# Side chain by side chain: a minibinder for MsrA

The target is peptide methionine sulfoxide reductase MsrA from Eubacteriales.

Target sequence: METIYFAGGCFWGMEHLYRQLPGVAEVTPGYANGDCPEHAHYAAVCTGVTGFRETVQVVYDPAVVPLEHLLFAFFAVIDPETPNRQGMDFGTQYQTGVYWTSPEQEAVVRRMFDIEAAALDCFEVESGPLLSFYPAEEPHQRYLEKHPGGYCHISLSKISALSQCPVPVYDRPAKVILREYLERTQRADR

Starting binder sequence: QTVTEDEIFDLTDKVLEKVKKEIKENPDITIEEVAELLIEYYEELKEKYELDFAVREIFYKLGSHFLYNLFPDDPKKEEAYRFLRSYILR

This is the structural model for those sequences.
């Protein structure tokens, strides 16, 4: 089992996404890489001045799901061009990022970031080591299981598609790969 | 009376049900008008409760999601989200 951290906007939707992926064992919403432990709670983080990102801790089996697939899912759902925002969620806590726990993970993340950034004029996704992580309060844990019609910043149909998509050859932007998969799946009706 | 993060989910659901009833009576209602209804009911909550920044953020997120579901392609959606947010999180 390995652990990596994804900041992709509201952690309610990000938790739901990663829980649907085969090979992911645990997902924990929380606050990553902020100023101090005393500020690692929702009220302080929502001020936007703590440096904490809404983040999901993802525990996965690399023999079942490679890190490249977790990064594929991430880039399929986030807007990589907006700082401090995802969709209708505004604030520094919604800054996108990927935070690694090993040099091996760093190498993979840097390769995938190079692929994604090359296709864009503006690339605002941060990356670095995980420095700190604090689980969020209980109302934020398993939010979409507790509230199935609740807020999710990611299309539920996109999450479903990503849970079924085979592990791709990740040699071009994730949204291009996903679009091609969906077009083939629609044509495979024949 | 300070509202908890758990309590604000229930209070916001009650607001959204009231707004849904008003929408049924006005099928031509605009995104701006629904945002104004959300603000009117938000002011009613503020009269009864103390709402700290965290619970106001939750109210905004649930309210903006409600707007998105009703008007997903409205050309004024960005303006409506920013208006609602700036009012609630002042």
């Amino acid at each position: 089992m390995e652990t990596i951290y994804f900041a992709g906007g509201c952690f309610w939707g990000m938790e739901h996404l990663y829980r649907q992926l085969p090979g992911v064992a645990e997902v924990t919403p929380g606050y990553a890489n902020g100023d101090c432990p005393e500020h690692a709670h929702y009220a302080a983080v929502c001020t936007g001045v703590t440096g904490f990102r809404e983040t999901v801790q993802v525990v996965y089996d690399p023999a079942v799901v490679p890190l490249e697939h977790l990064l594929f899912a991430f880039f399929a759902v986030i807007d990589p061009e907006t700082p401090n925002r995802q969709g209708m969620d505004f604030g520094t806590q919604y800054q996108t990022g990927v935070y690694w726990t090993s040099p091996e993970q760093e190498a993979v993340v840097r390769r995938m970031f190079d692929i994604e950034a090359a296709a864009l004029d503006c690339f605002e996704v941060e990356s670095g080591p995980l420095l700190s992580f604090y689980p969020a309060e209980e109302p934020h844990q398993r939010y979409l299981e507790k509230h199935p019609g609740g807020y999710c910043h990611i299309s539920l149909s996109k999450i479903s598609a990503l849970s079924q998509c085979p592990v791709p050859v990740y040699d071009r932007p994730a949204k291009v790969i996903l679009r091609e998969y969906l077009e083939r799946t629609q044509r495979a009706d024949r | 009376q300070t509202v908890t993060e758990d309590e604000i989910f229930d209070l916001t659901d009650k607001v959204l049900e009231k707004v849904k009833k008003e929408i049924k009576e006005n099928p031509d209602i605009t995104i701006e008008e629904v945002a104004e209804l959300l603000i009117e009911y938000y002011e009613e909550l503020k009269e009864k409760y103390e709402l700290d920044f965290a619970v106001r953020e939750i109210f905004y997120k649930l309210g903006s999601h409600f707007l998105y579901n009703l008007f997903p392609d409205d050309p004024k959606k960005e303006e409506a989200y920013r208006f609602l947010r700036s009012y609630i999180l002042r």

All structures and outcomes here are computed predictions, and real binding may differ.

## The middle of helix 3

Problem: What happens with isoleucine in place of the binder's Glu57, glutamate in place of Lys61 and lysine in place of Arg82?

Solution: This trial ranks worse than the starting design, which remains the incumbent, the best so far. Glu57 and Lys61 originally hydrogen-bond to target Tyr94, and Lys61 forms a salt bridge with target Asp89. The variant has no reliable pose, but glutamate at 61 might repel that aspartate.

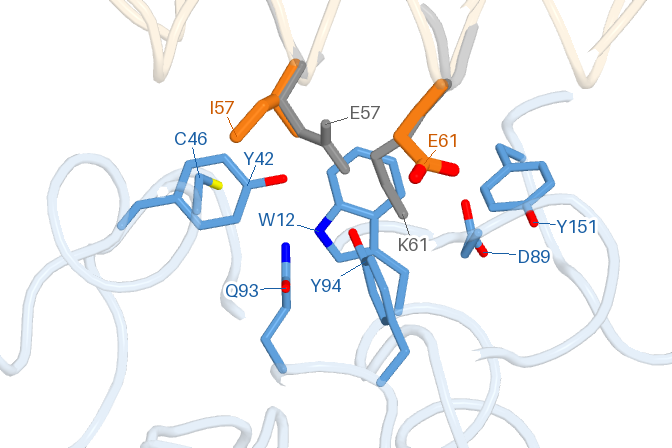
Glutamate for Lys61 and isoleucine for Glu57, overlaid on the earlier pose near target Asp89 and Tyr94, with old side chains gray, new ones orange and target residues blue. Each close-up shows one of several predicted models, with close polar atoms joined by dashes; the text follows the consensus of the predictions, so the two can differ.

Problem: What about proline in place of Asp6, methionine in place of Lys61 and lysine in place of binder Arg85?

Solution: These swaps are expected to hurt badly, and the binder's placement becomes uncertain. Methionine cannot reproduce Lys61's salt bridge, while proline may distort helix 1 where Asp6 meets target Pro139.

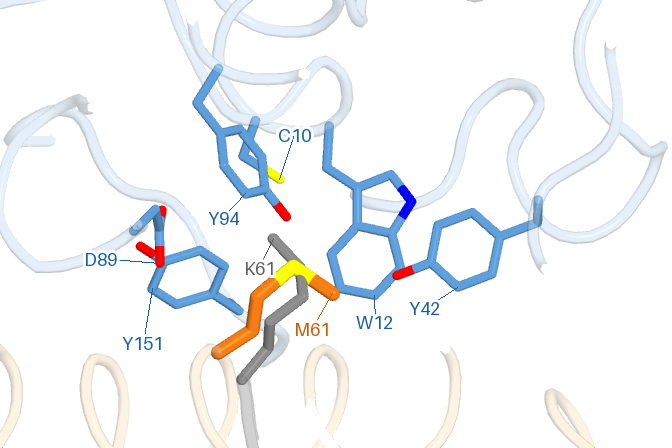
Methionine in place of Lys61, near target Trp12, Asp89 and Tyr94.

## Around target Tyr42 and Met88

Problem: How does the binder fare with threonine in place of Phe53, leucine in place of Ala54 and tryptophan in place of Glu78?

Solution: It ranks worse, without a dependable pose. Threonine may cover target Cys46 and Thr47 less well than Phe53, leucine may crowd target Tyr42 and Ala43, and tryptophan cannot keep Glu78's salt bridge to target Arg85.

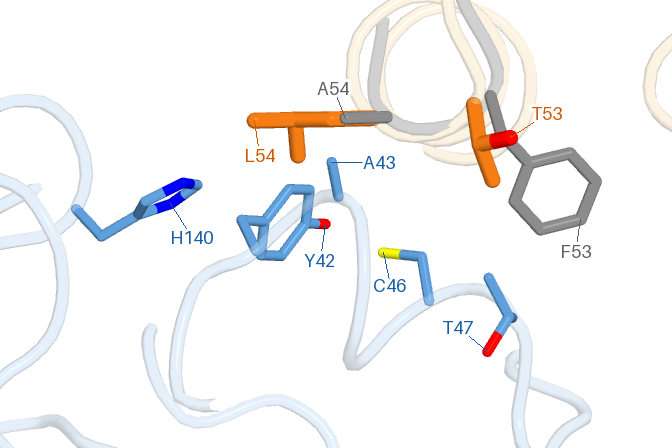
Leucine for Ala54 and threonine for Phe53, overlaid on the earlier pose near target Tyr42, Ala43, Cys46 and Thr47.

Problem: What comes of tyrosine in place of Glu5, leucine in place of Glu57 and threonine in place of Gly63?

Solution: The trio is expected to hurt. Tyr5 rests against target Glu137 and Pro139, and Leu57 against target Tyr42 and Cys46, while Thr63 makes no lasting contact. The glutamates' hydrogen bonds to target His140 and Tyr94 disappear, as does some packing elsewhere, perhaps with too little gained in return.

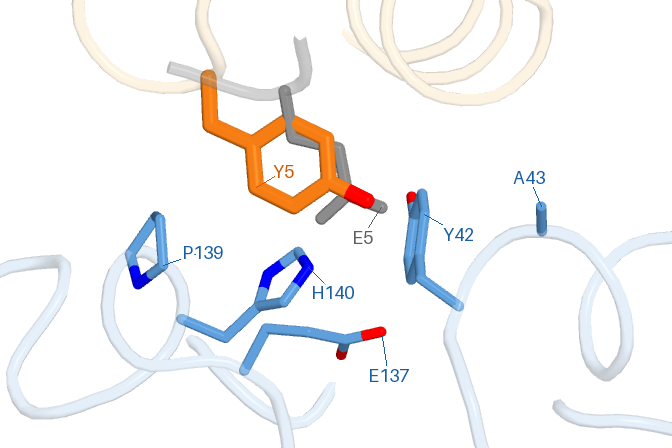
Tyrosine in place of Glu5, near target Glu137, Pro139 and His140.

Problem: And tyrosine in place of His65, isoleucine in place of Tyr81 and lysine in place of Ser86?

Solution: This design ranks better and becomes the incumbent. Tyr65 keeps histidine's contact with target Tyr151 and also reaches target Gly150. Ile81 still lies against target Met88, and position 86 has no steady partner. The larger side chain at 65 may cover the loop better, though no swap is tested alone.

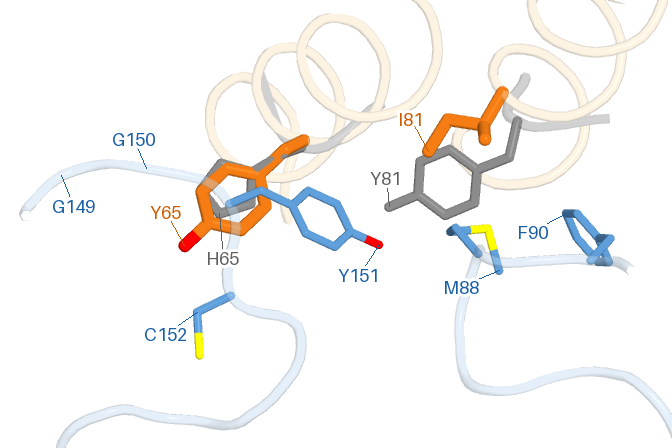
Tyrosine for His65 and isoleucine for Tyr81, near target Met88, Gly150 and Tyr151.

## Helix 1 and its neighbors

Problem: What follows from arginine in place of Glu5, glutamate in place of Asp6 and tyrosine in place of Glu57?

Solution: The result ranks far worse. Arginine looks like a match for target Glu137, whose charge sits close to Glu5, but Glu5 also hydrogen-bonds to target His140. With no trustworthy pose, the cause stays open.

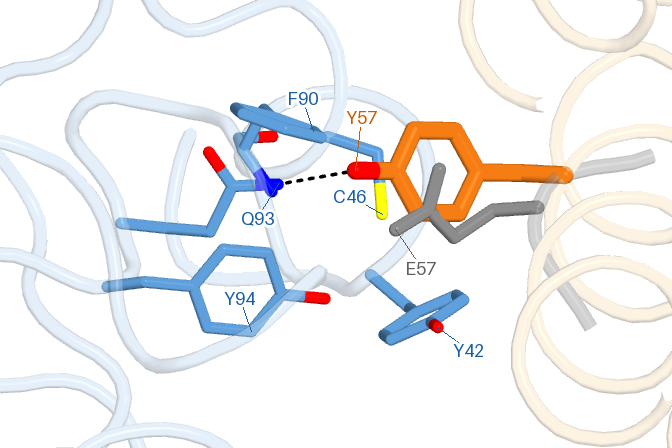
Tyrosine in place of Glu57, near target Tyr42, Cys46 and Tyr94.

Problem: How about phenylalanine in place of Glu5, tryptophan in place of Ile58 and valine in place of Tyr65?

Solution: Together they are expected to hurt greatly, and no clear pose emerges. Ile58 nestles against target Trp12 and Tyr42, where tryptophan may be too bulky. Phenylalanine also lacks Glu5's hydrogen-bonding group.

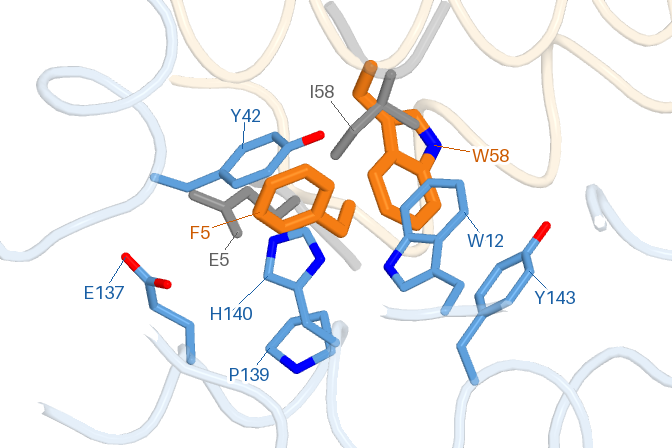
Phenylalanine for Glu5 and tryptophan for Ile58, overlaid on the earlier pose near target Trp12, Tyr42 and His140.

Problem: Where do asparagine in place of Glu5, methionine in place of Phe9 and phenylalanine in place of Tyr65 lead?

Solution: This trial ranks far worse, its geometry unresolved. Phe9 sits among the rings of target Trp12, Tyr143 and His147, which may prefer a flat aromatic partner to flexible methionine.

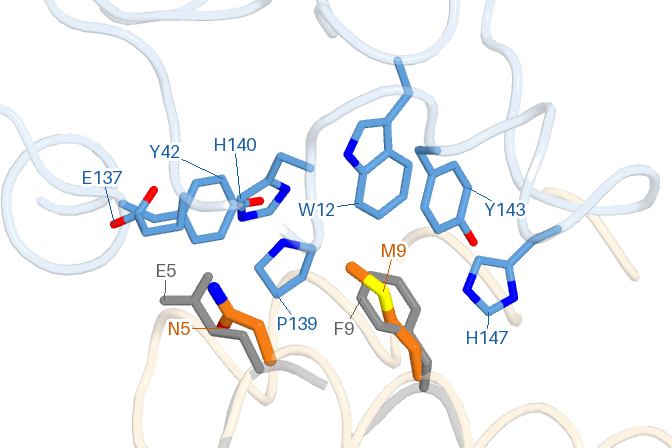
Methionine for Phe9 and asparagine for Glu5, near target Trp12, His140, Tyr143 and His147.

Problem: What of tyrosine in place of Glu5, valine in place of Ala54 and phenylalanine in place of binder Arg85?

Solution: The combination is expected to hurt considerably. Tyr5 keeps a hydrogen bond to target His140, and Val54 keeps alanine's partners. Phe85 touches target Phe90 but lacks arginine's hydrogen bond to its backbone, and binder Ile58 leaves target Tyr42. Either loss could contribute.

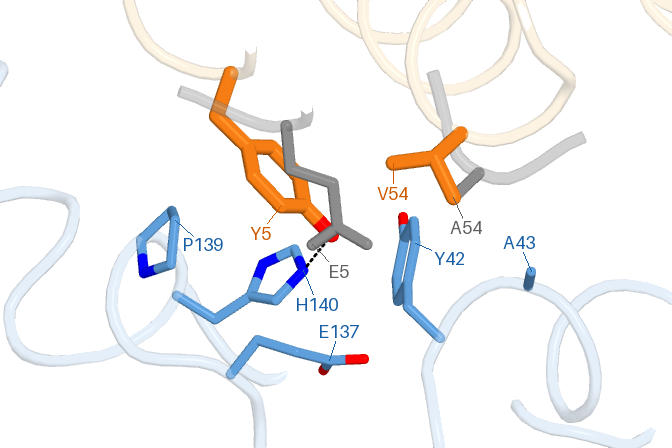
Tyrosine for Glu5 and valine for Ala54, near target Tyr42, Ala43, Pro139 and His140.

## Helix 3 against the target's loops

Problem: What happens with valine in place of Ile58, glutamate in place of Tyr65 and phenylalanine in place of Tyr68?

Solution: The variant ranks far worse and cannot be placed reliably. Valine offers less surface to target Trp12 and Tyr42, and charged glutamate may be a poor substitute for a ring against target Gly150 and Tyr151.

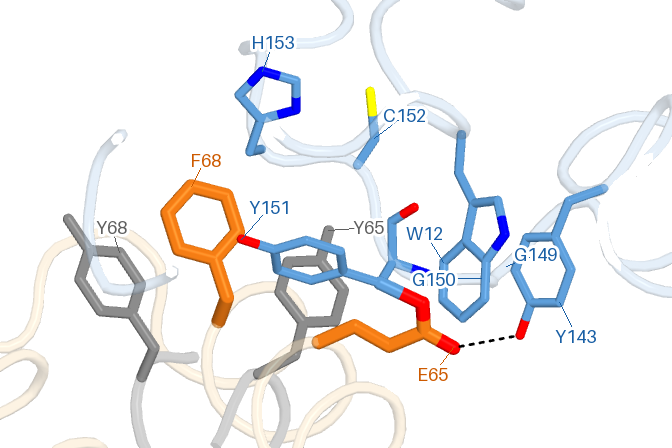
Glutamate for Tyr65 and phenylalanine for Tyr68, near target Gly150 and Tyr151.

Problem: How do glutamine in place of Lys61 and glutamine in place of Glu78 fare?

Solution: They are expected to hurt severely, leaving the pose in doubt. The original residues form salt bridges with target Asp89 and Arg85 respectively, so polarity without charge may be insufficient at one or both sites.

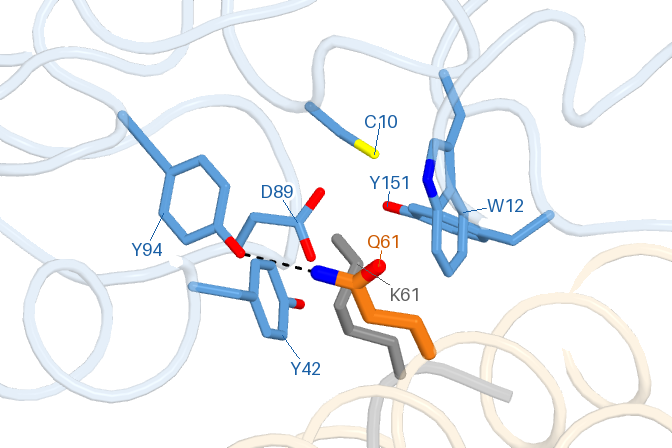
Glutamine in place of Lys61, near target Trp12, Asp89 and Tyr94.

Problem: And isoleucine in place of Lys61, with leucine in place of Ile81?

Solution: This pair ranks far worse, with no convincing pose. Leucine is a modest change beside target Met88, so suspicion falls on position 61. Lysine lays its carbon chain against target Trp12 and Tyr151 while its charged tip reaches target Asp89, and isoleucine has no such tip.

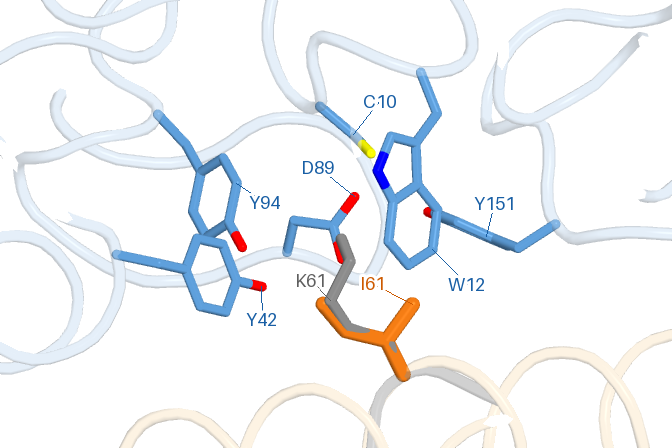
Isoleucine in place of Lys61, near target Trp12, Asp89 and Tyr151.

## The edges of the interface

Problem: What do asparagine in place of Asp10 and glutamine in place of Asn69 do?

Solution: They are expected to help, and both join the incumbent. Neither position touches the target consistently before or after, so contacts do not explain the gain.

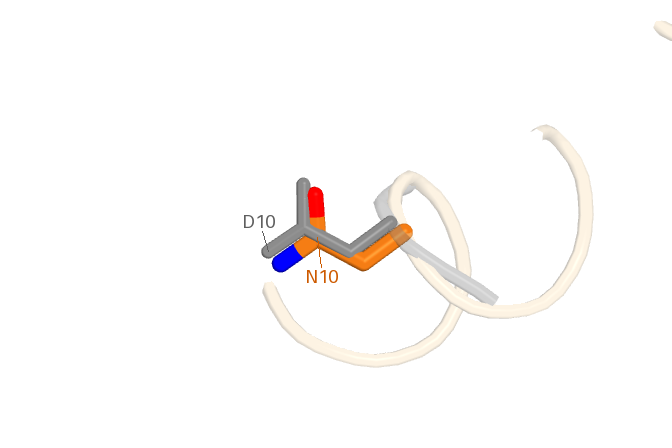
Asparagine in place of Asp10, with no target residue near enough to draw.

Problem: What about glutamate in place of Asp6 and phenylalanine in place of Tyr60?

Solution: The design ranks worse. Glu6 only grazes target Pro139, and Phe60 lacks the hydroxyl that bonded to the backbone of target Met88. Indirect losses may matter too: Lys61's salt bridge goes, as does binder Arg82's contact with target Phe90.

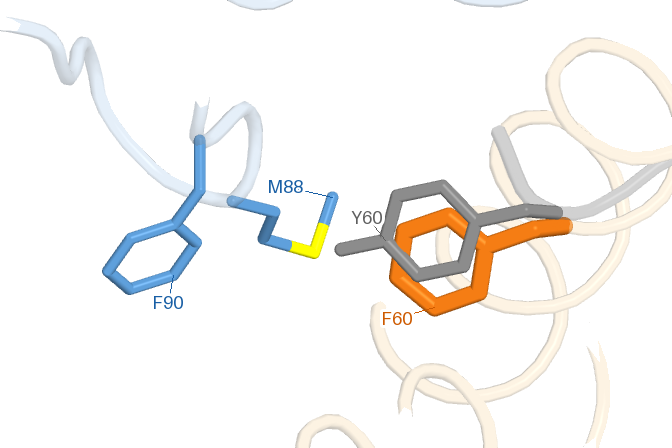
Phenylalanine in place of Tyr60, near target Met88 and Phe90.

## Along the face of helix 3

Problem: What comes of arginine in place of Leu16, arginine in place of Lys20 and glycine in place of Tyr65?

Solution: This set is expected to hurt badly. Tyr65 now covers target Met88, Gly150 and Tyr151, whereas glycine merely brushes the last and may loosen the helix. The arginines add almost no contact, and Lys61's salt bridge is lost.

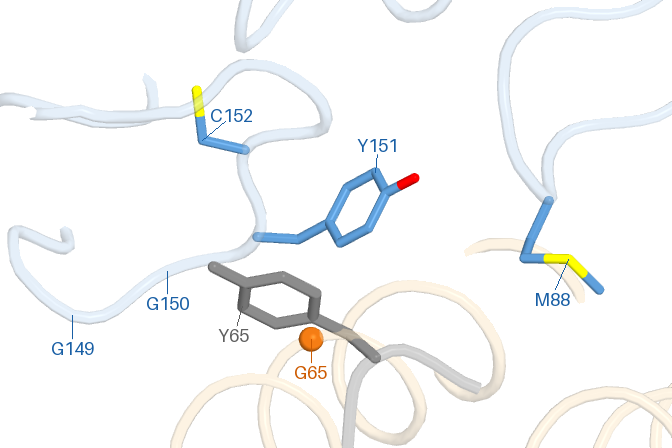
Glycine in place of Tyr65, near target Met88, Gly150 and Tyr151.

Problem: How about alanine in place of both Ile58 and Leu62?

Solution: The trial ranks far worse and yields no settled pose. Leu62 only skims target Tyr143 and Tyr151, so removing Ile58's bulk beside target Trp12 and Tyr42 may cost more, though the binder's own packing could also suffer.

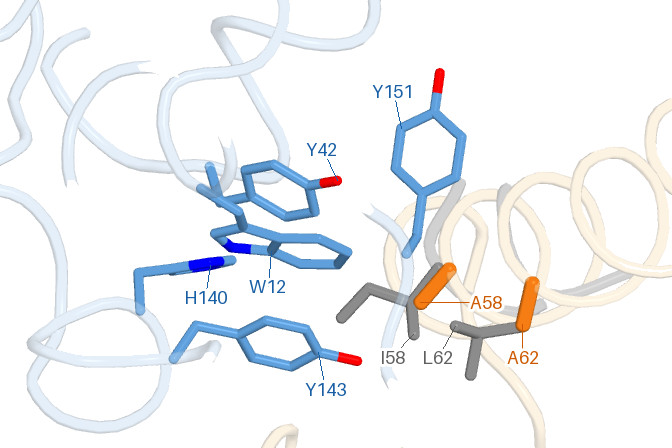
Alanine for Ile58 and Leu62, near target Trp12, Tyr42, Tyr143 and Tyr151.

Problem: What follows from isoleucine in place of Ser64 and valine in place of Tyr65?

Solution: These swaps are expected to hurt greatly, and the new contacts are uncertain. Ser64 hardly reaches target Met88, but Tyr65 spans a patch that valine is probably too short to cover. Both replacements also branch near the backbone, which helices tend to disfavor.

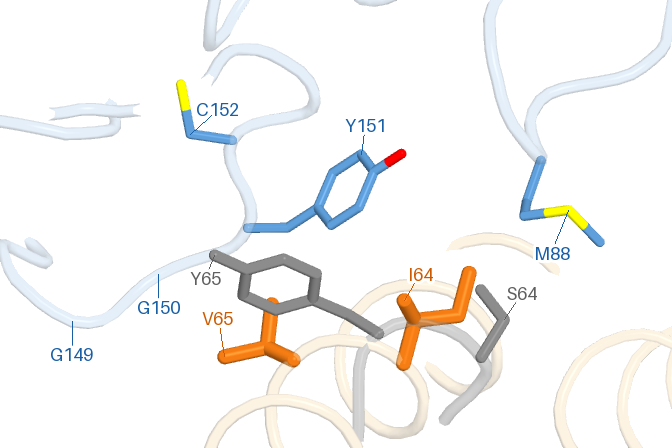
Valine for Tyr65 and isoleucine for Ser64, near target Met88, Gly150 and Tyr151.

Problem: What happens with glutamate in place of Asp6, tyrosine in place of Phe53 and phenylalanine in place of Glu57?

Solution: The design ranks better, and all three swaps are kept. Tyr53 adds target Cys46 to its contacts, while Glu6 just brushes target Pro139. Phe57 stays against target Tyr42 and Cys46, trades a hydrogen bond to target Tyr94 for packing, and removes a negative charge near target Asp89. A wholly nonpolar ring may suit this spot, although the unsuccessful isoleucine, leucine and tyrosine each came with other swaps. Binder Tyr60 loses its hydrogen bond here too, suggesting that bond is dispensable.

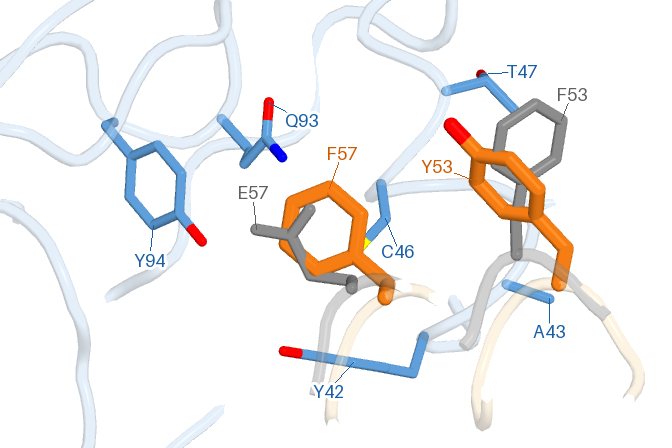
Phenylalanine for Glu57 and tyrosine for Phe53, near target Tyr42, Cys46, Thr47 and Tyr94.

## The whole interface

The best design overall ranks far better than the start and has a confidently predicted interface. It carries Glu6, Asn10, Tyr53, Phe57, Tyr65, Gln69, Ile81 and Lys86.

Final sequence: QTVTEEEIFNLTDKVLEKVKKEIKENPDITIEEVAELLIEYYEELKEKYELDYAVRFIFYKLGSYFLYQLFPDDPKKEEAIRFLRKYILR

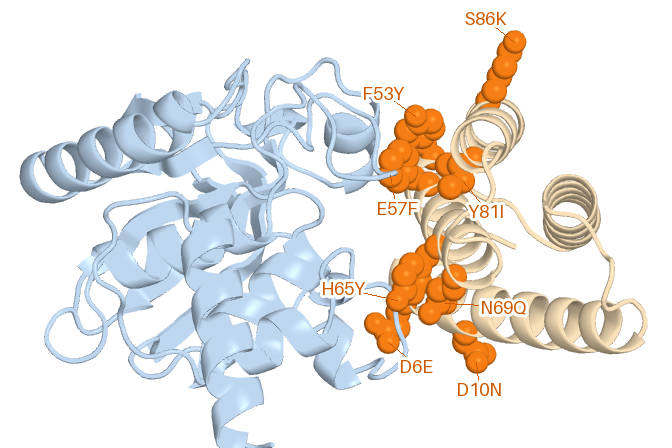
The final complex, with the target pale blue, the binder pale orange and side chains that differ from the start as orange spheres.

Because swaps always come in groups, preferences at single positions are inferences. On helix 3, the predictions favor lysine at 61, pairing with target Asp89 and hydrogen-bonding to target Tyr94. Around it they favor isoleucine at 58 against target Tyr42, tyrosine at 53 and phenylalanine at 57 around target Cys46, and tyrosine at 65 over target Gly150 and Tyr151.

On helix 1, they favor Glu5 bonding to target His140 and Phe9 among the target's rings. On helix 4, the favored design pairs Glu78 with target Arg85, sets nonpolar Ile81 against target Met88 and bonds its own Arg85 to the backbone of target Phe90.

The predictions argue against neutralizing or reversing the charge at binder position 61, enlarging or shrinking Ile58, and replacing Glu5 or Tyr65: every trial containing such a swap ranks below its incumbent.